# Designing a minibinder for a YgjP-like metallopeptidase domain

The target is a YgjP-like metallopeptidase domain-containing protein from Actinomycetes.

Target sequence: MAEESVEVRRSKRRTRTVTAYRDGDTIVVLIPARMTKKEEAHWVAEMQSRLLRSETRRRSPARESDAALLERCGELTARYLRGGPSPRSIRWVPPMRTRWASCTPVDRTIRVSERLRDVPSWVLDYVIVHELAHLQEAGHGPEFWALVRKYPRTDRAIGYLEGLSAAAGWSMEED

Starting binder: QKYTQEDLEDLIADASFTFQEQSPELTYREFREMILNDQFDELLEYSPELKDQLAKIKKVMKSLQ

Predicted complex (target, then binder):
């Protein structure tokens, strides 16, 4: 169902690039002035699709199922931990007493605390990357942190979790 | 000075698109508001990959003042 308006703006300053953004109820697509009508139709559809995928991720937290967590593991491994192993399972569990998540490397299983259901997606992504790194490196030595810090928001996510635990009065430990 | 307001808006739109694909936490309007309020360091914490684009935006903003 097409519920939104699309505004195409042709710019003489653009020679080869296309971009898009949503401003309120309008999707604005910026294209080169010399683009043909056929090319325009293609890029408008492509930009709408890419924006909707981004917005769906913003509106649909990974809390929906264990299958969603496993799918996210694959995406994060492909993006940050290329060539890394996949877990046999990852699942939401009731709040753990002192941990946000845990990994049992011999079984290749990961458990994620339901306390993380409402955190920003980039915080949850850090936790998943942290546990995925334990499939390759035991402990918290330099090799482990080299894997985890391939995720560029690692330090900010750590700070977020520290603030959340302090505000809630929880005594949490990194896995 | 060779930059215009339209150049700035194009640069912001380009950076916003890259950012939104990486960080679903900010809308275009929120991203743009942070740029206009000079919150570049905060945006870089979200997405270090935008370093060059944000530096260009900052330069253009200063040239238009």
């Amino acid at each position: 169902m097409a519920e939104e308006s699309v505004e195409v703006r042709r710019s003489k300053r653009r020679t080869r690039t296309v971009t898009a953004y949503r401003d309120g109820d309008t999707i604005v697509v910026l294209i080169p002035a010399r683009m043909t009508k056929k090319e325009e139709a293609h890029w408008v559809a492509e930009m709408q699709s890419r924006l909707l995928r981004s917005e769906t991720r913003r509106r649909s937290p990974a809390r929906e199922s264990d299958a969603a967590l496993l799918e996210r593991c694959g995406e994060l491994t492909a993006r940050y931990l290329r060539g890394g192993p996949s877990p046999r399972s990852i699942r939401w569990v009731p709040p753990m007493r002192t941990r946000w998540a845990s990994c049992t490397p011999v079984d290749r299983t990961i458990r994620v605390s339901e306390r993380l259901r409402d955190v920003p997606s980039w915080v949850l992504d850090y936790v998943i990357v942290h546990e995925l790194a334990h499939l390759q490196e035991a402990g918290h030595g330099p090799e482990f942190w080299a894997l985890v810090r391939k995720y560029p928001r690692t330090d900010r996510a750590i700070g977020y979790l520290e603030g959340l635990s302090a505000a809630a009065g929880w005594s949490m430990e990194e896995d | 000075q060779k930059y215009t307001q339209e150049d700035l808006e194009d640069l912001i739109a380009d950076a916003s698109f890259t950012f939104q694909e990486q960080s679903p936490e900010l809308t275009y309007r929120e991203f743009r508001e942070m740029i206009l309020n000079d919150q570049f360091d905060e945006l870089l914490e979200y997405s270090p990959e935008l370093k060059d684009q944000l530096a260009k935006i900052k330069k253009v903003m200063k040239s238009l003042q």

Every structure and effect described here is a prediction, with no binding measurements behind it.

## 1. What do Asp10Asn, Phe17Met and Thr18Val do?

In the starting binder, our template, Asp10 grazes target Ser11, Arg14 and Leu30, Phe17 rests against target Met47, Arg50 and Leu51, and Thr18 has no lasting contact. The candidate is expected to make little difference, so the template stays. Asn10 gains a hydrogen bond to target Arg14 and Met17 settles on target Thr19, but binder Ala13 loses its backbone bond to that threonine, perhaps offsetting the gains.

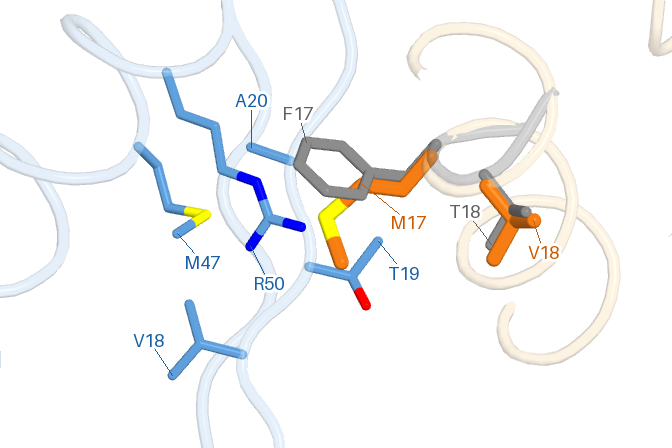
Phe17Met and Thr18Val near target Thr19 and Met47, with old side chains gray, new ones orange and target residues blue. Only one of the repeated predictions is pictured each time, with dashes for its possible hydrogen bonds; the discussion ignores those that don't recur across predictions.

## 2. What if Asp10Asn and Phe17Met come with Ser16Ala?

Binder Ser16 has no regular partner on the target. This combination is expected to help greatly and becomes the template. The binder shifts: Ala16 meets target Tyr21, Met17 lies across target Thr19, Ala20 and Met47, and Asn10 hydrogen-bonds to target Ser11 and Arg14. A small nonpolar side chain plausibly lets the first helix nestle against the tyrosine, though the absence of Thr18Val could also matter.

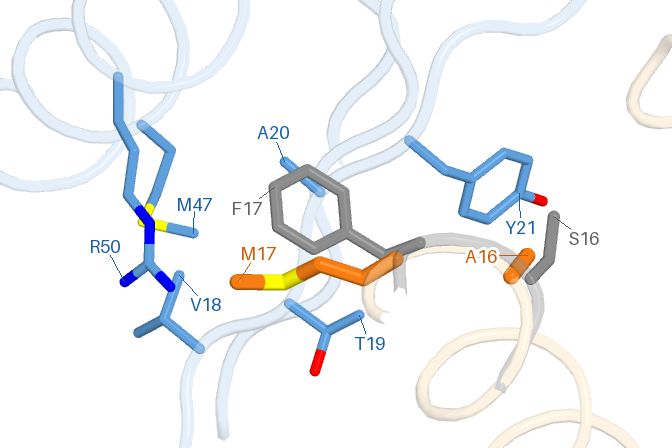
Phe17Met and Ser16Ala beside target Thr19, Ala20, Tyr21 and Met47.

## 3. How do Asp14Pro, Met17Glu and Glu21Asp fare?

Binder Asp14 binds target Arg14 and Thr19, Met17 covers the patch around target Met47, and Glu21 forms a salt bridge with target Arg50. The mutations are expected to hurt badly, and no reliable complex emerges. Proline may disrupt the helix, while glutamate brings charge to a largely nonpolar contact.

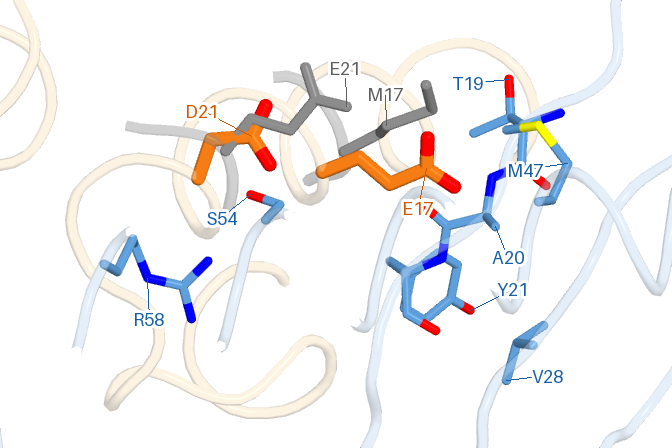
Met17Glu and Glu21Asp overlaid on the template's pose near target Thr19, Met47 and Ser54.

## 4. What about Glu25Ser and Tyr28Lys?

Binder Glu25 hydrogen-bonds to target Tyr80 and, through its backbone, Arg153; Tyr28 leans on target Tyr21 and Asp23. The pair is expected to hurt severely. The binder's position becomes uncertain, possibly because lysine cannot replace a broad aromatic surface and serine is too short for glutamate's role.

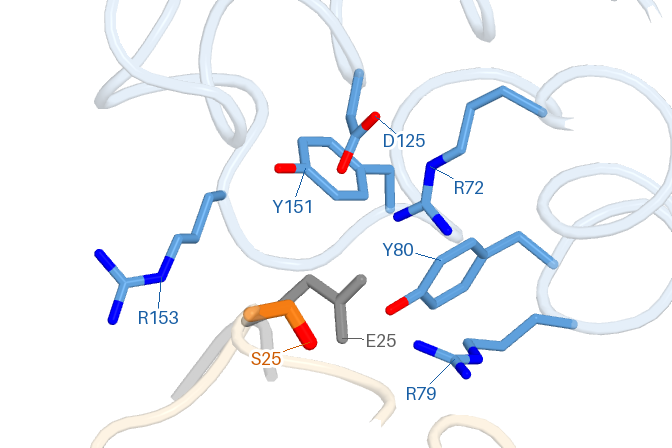
Glu25Ser overlaid on the template's pose near target Tyr80 and Arg153.

## 5. Where do Lys2Glu and Asn10Glu lead?

Binder Lys2 only brushes target Arg13, while Asn10 bonds to target Ser11 and Arg14. Adding these acids is expected to hurt. Glu10 makes a salt bridge with target Arg14, but the binder moves and its Glu6 loses hydrogen bonds to target Ser11 and Lys12. The new charge pair may not repay that disturbance.

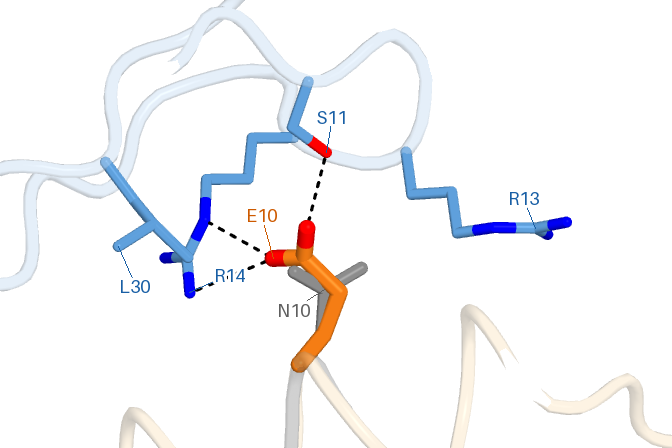
Asn10Glu beside target Ser11, Arg13 and Arg14.

## 6. What happens with Ala13Phe, Glu25Asp and Glu30Tyr?

Binder Ala13 sits against target Tyr21 and Leu30, Glu25 reaches target Tyr80 and Arg153, and Glu30 has no stable contact. This candidate is expected to hurt considerably. The binder docks differently, with Phe13 on target Val93 and Met96, suggesting that the ring does not fit alanine's old space.

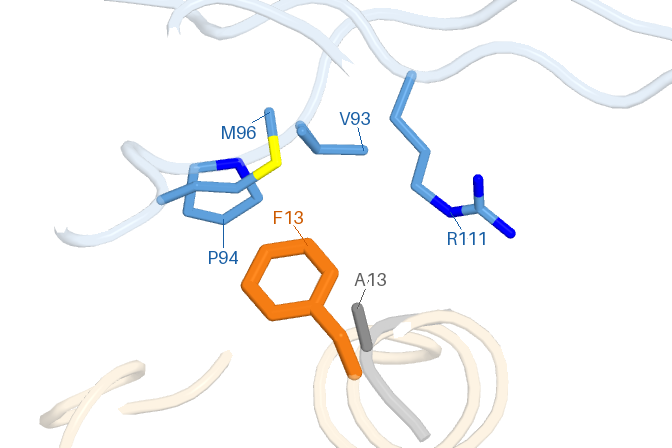
Ala13Phe near target Val93 and Met96.

## 7. Do Ser23Ala and Arg29Tyr matter?

Binder Ser23 skims target Arg58 and Arg79, and Arg29 forms a salt bridge with target Asp23. Replacing both is expected to hurt a lot. Neither new residue holds on to the target. Losing the partner for target Asp23 may be costly, even though binder Glu30 picks up a salt bridge with target Arg156.

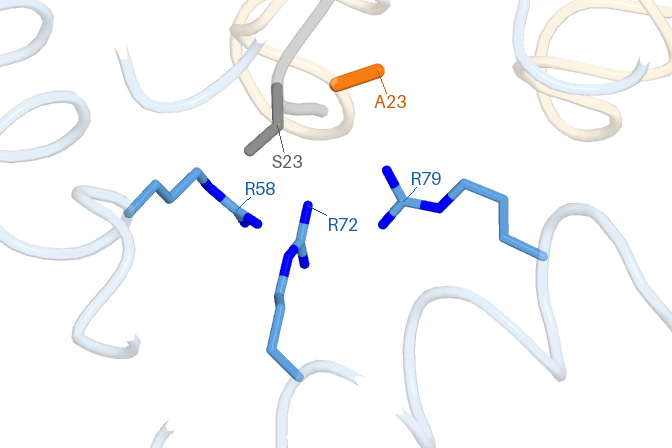
Ser23Ala near target Arg58, Arg72 and Arg79.

## 8. What follows from Asn10Phe, Glu30Gln and Glu33Ser?

Of these binder residues, only Asn10 engages the target, at Ser11 and Arg14. The set is expected to hurt markedly. Phe10 lies against target Ser11, Arg14 and Leu30 but cannot keep asparagine's hydrogen bonds, and binder Glu6 loses its bond to the target Lys12 backbone. This site appears to prefer polar partners.

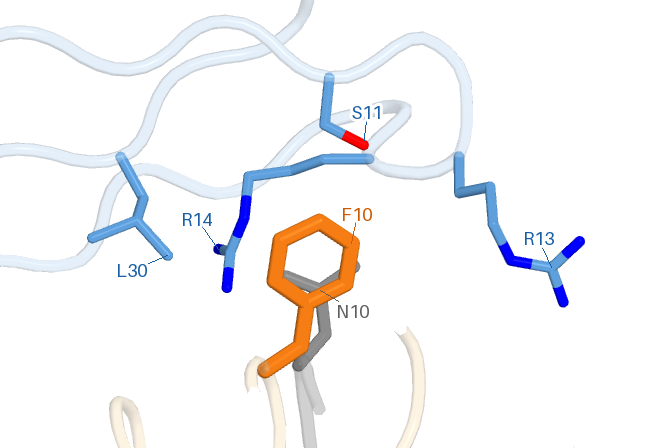
Asn10Phe against target Ser11, Arg14 and Leu30.

## 9. How about Asn10Gln with Glu25Lys?

Binder Asn10 links target Ser11 and Arg14, and Glu25 contacts target Tyr80 and Arg153. Together the mutations are expected to hurt. The binder shifts, Gln10 bonds only to target Arg14, and Lys25 finds no partner. The longer amide may fit less well, and nearby target arginines may repel the lysine.

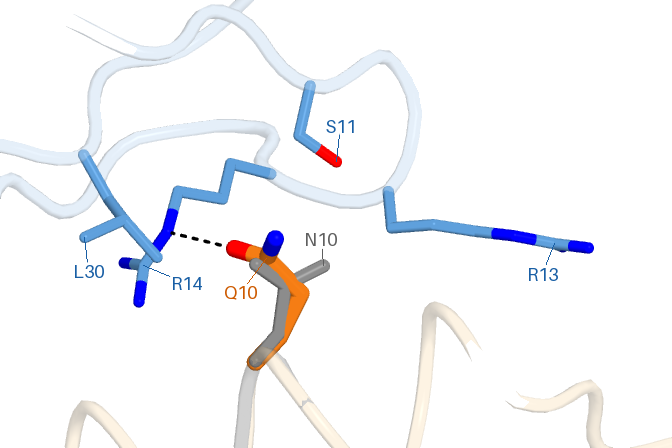
Asn10Gln beside target Ser11 and Arg14.

## 10. What comes of Ala13Ser and Gln20Glu?

Binder Ala13 touches target Tyr21 and Leu30. Gln20 lies along target Tyr21 and Arg22, bonding to the latter's backbone and, through its own backbone, to target Arg58. Despite their modest size, the changes are expected to hurt sharply, leaving no dependable docking. Serine adds polarity at a nonpolar contact and glutamate lacks the amide's hydrogen-bond donor; either could be responsible.

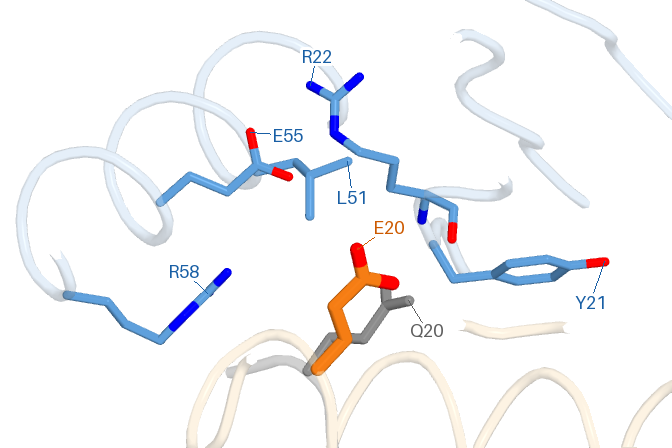
Gln20Glu overlaid on the template's pose near target Tyr21, Arg22 and Arg58.

## 11. What is the effect of Pro24Asp and Arg29Gln?

Binder Pro24, in a loop, rests on target Arg58, while Arg29 pairs with target Asp23. These mutations are expected to help, and both enter the template. Asp24 hydrogen-bonds to the side chain and backbone of target Ser121, and its own backbone bonds to target Trp122. Gln29 retains target Asp23 through a hydrogen bond, and binder Glu30 pairs with target Arg156. Anchoring the loop is a plausible benefit, although neither mutation is tested alone.

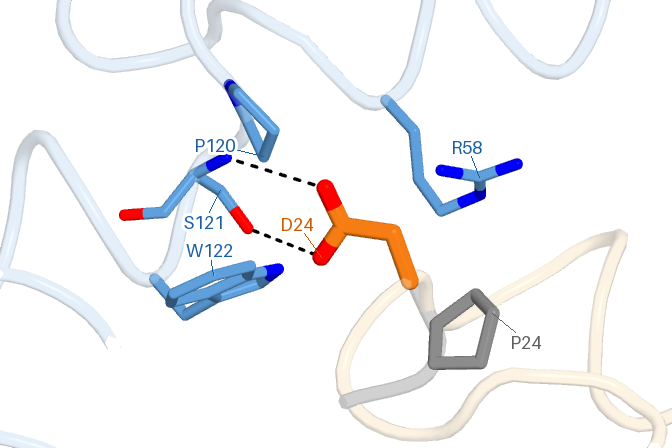
Pro24Asp near target Pro120, Ser121 and Trp122.

## 12. How do Asp7Glu, Asp24Ala and Gln29Glu compare?

Binder Asp7 forms a salt bridge with target Arg13, Asp24 holds target Ser121 and Trp122, and Gln29 bonds to target Asp23. The trio is expected to hurt substantially. The binder slides and all those bonds disappear, though Glu7 still touches the arginine. Alanine has no polar side chain, and Glu29 is probably repelled by the target aspartate.

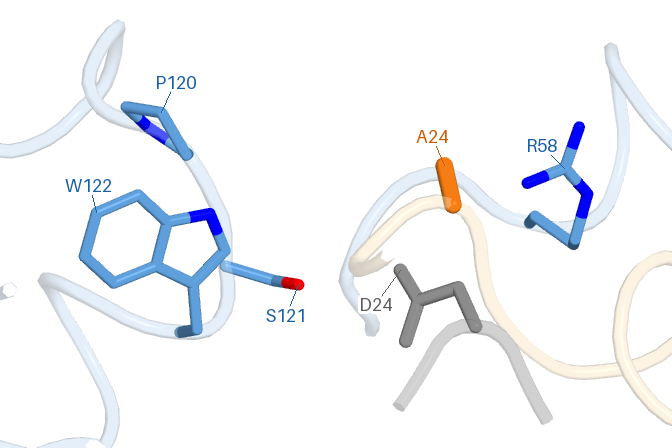
Asp24Ala near target Arg58, Ser121 and Trp122.

## 13. What if Asn10Asp and Asp24Pro restore the starting residues?

Binder Asn10 bonds to target Ser11 and Arg14, and Asp24 to target Ser121 and Trp122. Reverting them is expected to hurt heavily. Pro24 returns to target Arg58, giving up the loop's bonds to the serine and tryptophan. Asp10 gains a salt bridge with target Arg14, yet binder Glu6 loses contact with target Ser11, as it does alongside Glu10. An acid here may unsettle its acidic neighbor.

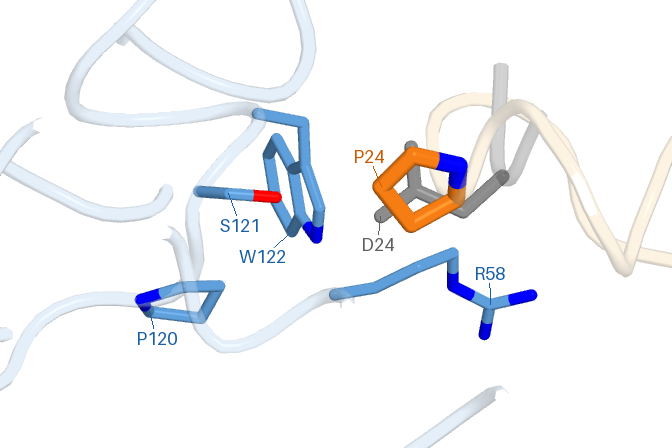
Asp24Pro near target Arg58, Ser121 and Trp122.

## 14. What do Asp7Asn, Met17Phe and Gln29Glu bring?

Binder Asp7 pairs with target Arg13, Met17 contacts target Thr19, Ala20 and Met47, and Gln29 meets target Asp23. The result is expected to hurt greatly, with no convincing bound arrangement. Lost charge attraction, a rigid ring replacing flexible methionine, and repulsion from the target aspartate could each contribute.

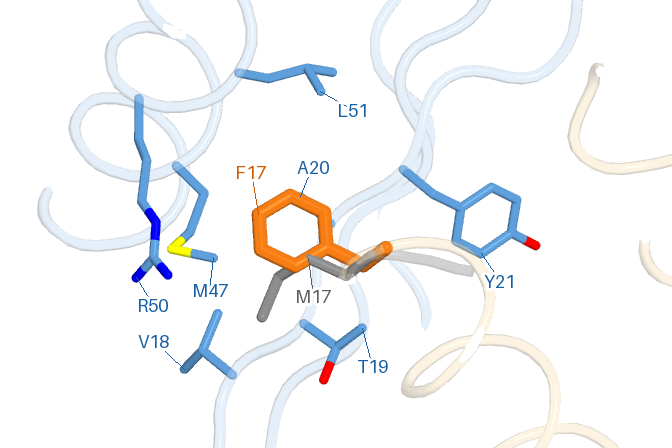
Met17Phe overlaid on the template's pose near target Thr19, Ala20 and Met47.

## 15. Where do Asp24Lys, Gln29Pro and Glu30Asp leave the binder?

The original residues bind target Ser121 and Trp122, Asp23, and Arg156, respectively. Changing them is expected to hurt badly. The binder moves, Lys24 and Asp30 have no persistent contacts, and Pro29 only grazes target Asp23. Lysine cannot accept hydrogen bonds as aspartate does, and proline may distort the second helix.

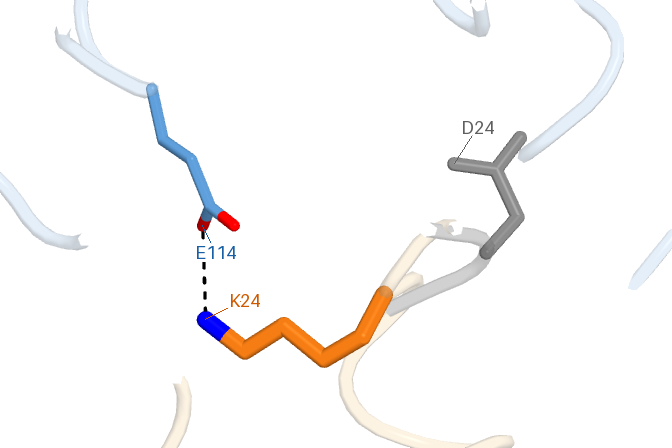
Asp24Lys shown with target Glu114.

## 16. What about Ala13Met, Met17Ala and Asp24Glu?

Binder Ala13 and Met17 cover the target strand surface around Thr19 and Tyr21, while Asp24 bonds to target Ser121. This candidate is expected to hurt severely and yields no trustworthy complex. Swapping large and small residues may crowd one site and empty the other, and glutamate may overshoot the serine.

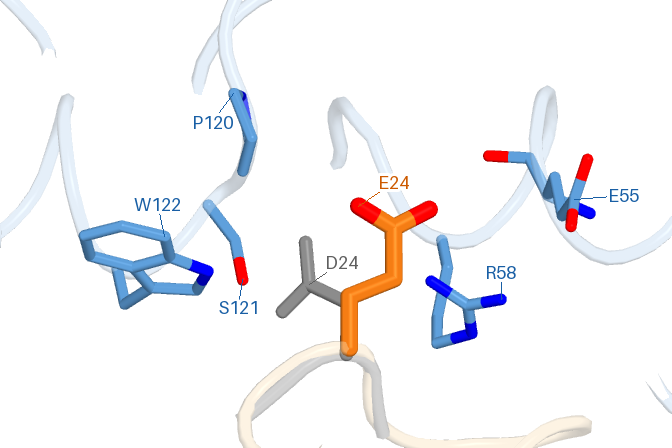
Asp24Glu overlaid on the template's pose near target Ser121 and Trp122.

## 17. How do Gln20Tyr, Gln22Phe and Glu25Leu behave?

Binder Gln20 contacts target Tyr21, Arg22 and Arg58, Gln22 brushes target Arg58, and Glu25 lies against target Arg153. The more hydrophobic set is expected to hurt considerably. Leu25 spreads over target Tyr80, Tyr151, Pro152 and Arg153, but Tyr20 loses the bond to target Arg22, binder Ala16 leaves target Tyr21, and binder Asp24 approaches the like-charged target Asp125. Extra nonpolar contact apparently cannot compensate.

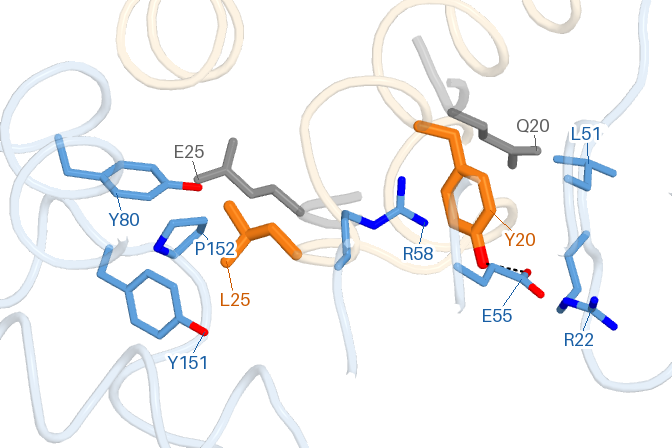
Glu25Leu and Gln20Tyr with target Arg22, Arg58, Tyr80 and Tyr151.

## 18. What do Asp14Glu and Gln20Leu change?

Binder Asp14 bonds to target Arg14 and Thr19, and Gln20 to the target Arg22 backbone. The pair is expected to hurt a great deal, and the binder cannot be placed reliably. Leucine's side chain offers no hydrogen bond, while the longer acid may misalign with its partners.

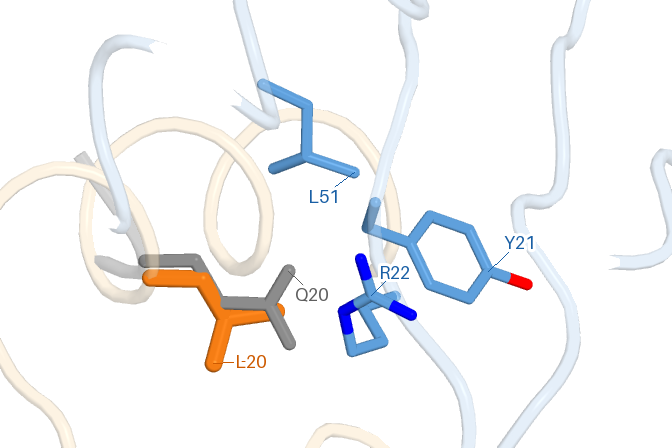
Gln20Leu overlaid on the template's pose near target Tyr21, Arg22 and Leu51.

## 19. What happens with Asn10Phe, Gln22Glu and Asp24Pro?

Binder Asn10 and Asp24 hydrogen-bond around target Ser11 and Ser121, respectively, while Gln22 scarcely reaches target Arg58. These mutations are expected to hurt sharply. No well-defined complex forms, probably because polar anchors vanish from both regions.

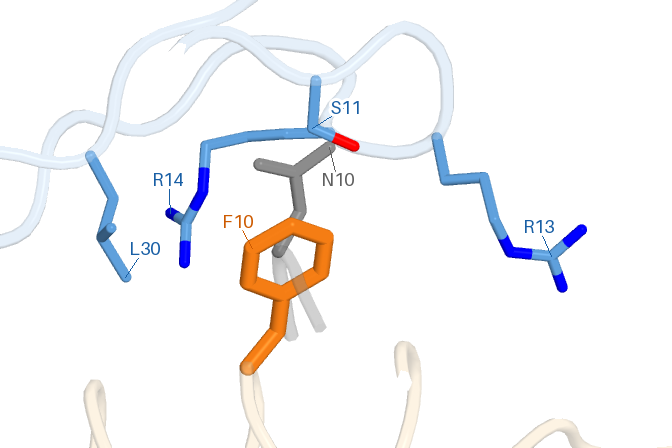
Asn10Phe near target Ser11, Arg14 and Leu30.

## What the predictions favor

Candidate 11 is the best overall. It carries Asp10Asn, Ser16Ala, Phe17Met, Pro24Asp and Arg29Gln, and is predicted to improve greatly on the start, with a confidently modelled interface.

Final binder: QKYTQEDLENLIADAAMTFQEQSDELTYQEFREMILNDQFDELLEYSPELKDQLAKIKKVMKSLQ

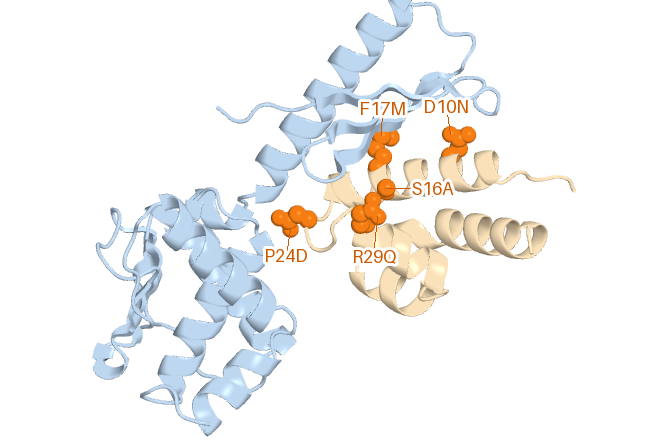
The final complex, with the target pale blue, the binder pale orange and side chains that differ from the start as orange spheres.

Along the binder's first helix, the predictions favor acids at 6, 7, 14 and 21, facing target Ser11, Arg13, Arg14 and Arg50, with a short neutral amide at 10. Small alanines at 13 and 16 suit target Tyr21, flexible Met17 covers target Thr19 and Met47, and Gln20 bonds to the target Arg22 backbone.

Further along, they favor binder Asp24 at target Ser121, Glu25 against target Arg153, aromatic Tyr28 on target Tyr21, a hydrogen-bond donor at 29 for target Asp23, and Glu30 near target Arg156.

Mutations always come in groups here, so each preference is an inference. The pattern argues against bulk at binder position 13, acids at 10 or 29, proline within the helices, and trading the hydrogen bonds at 10, 20 or 24 for hydrophobic contact.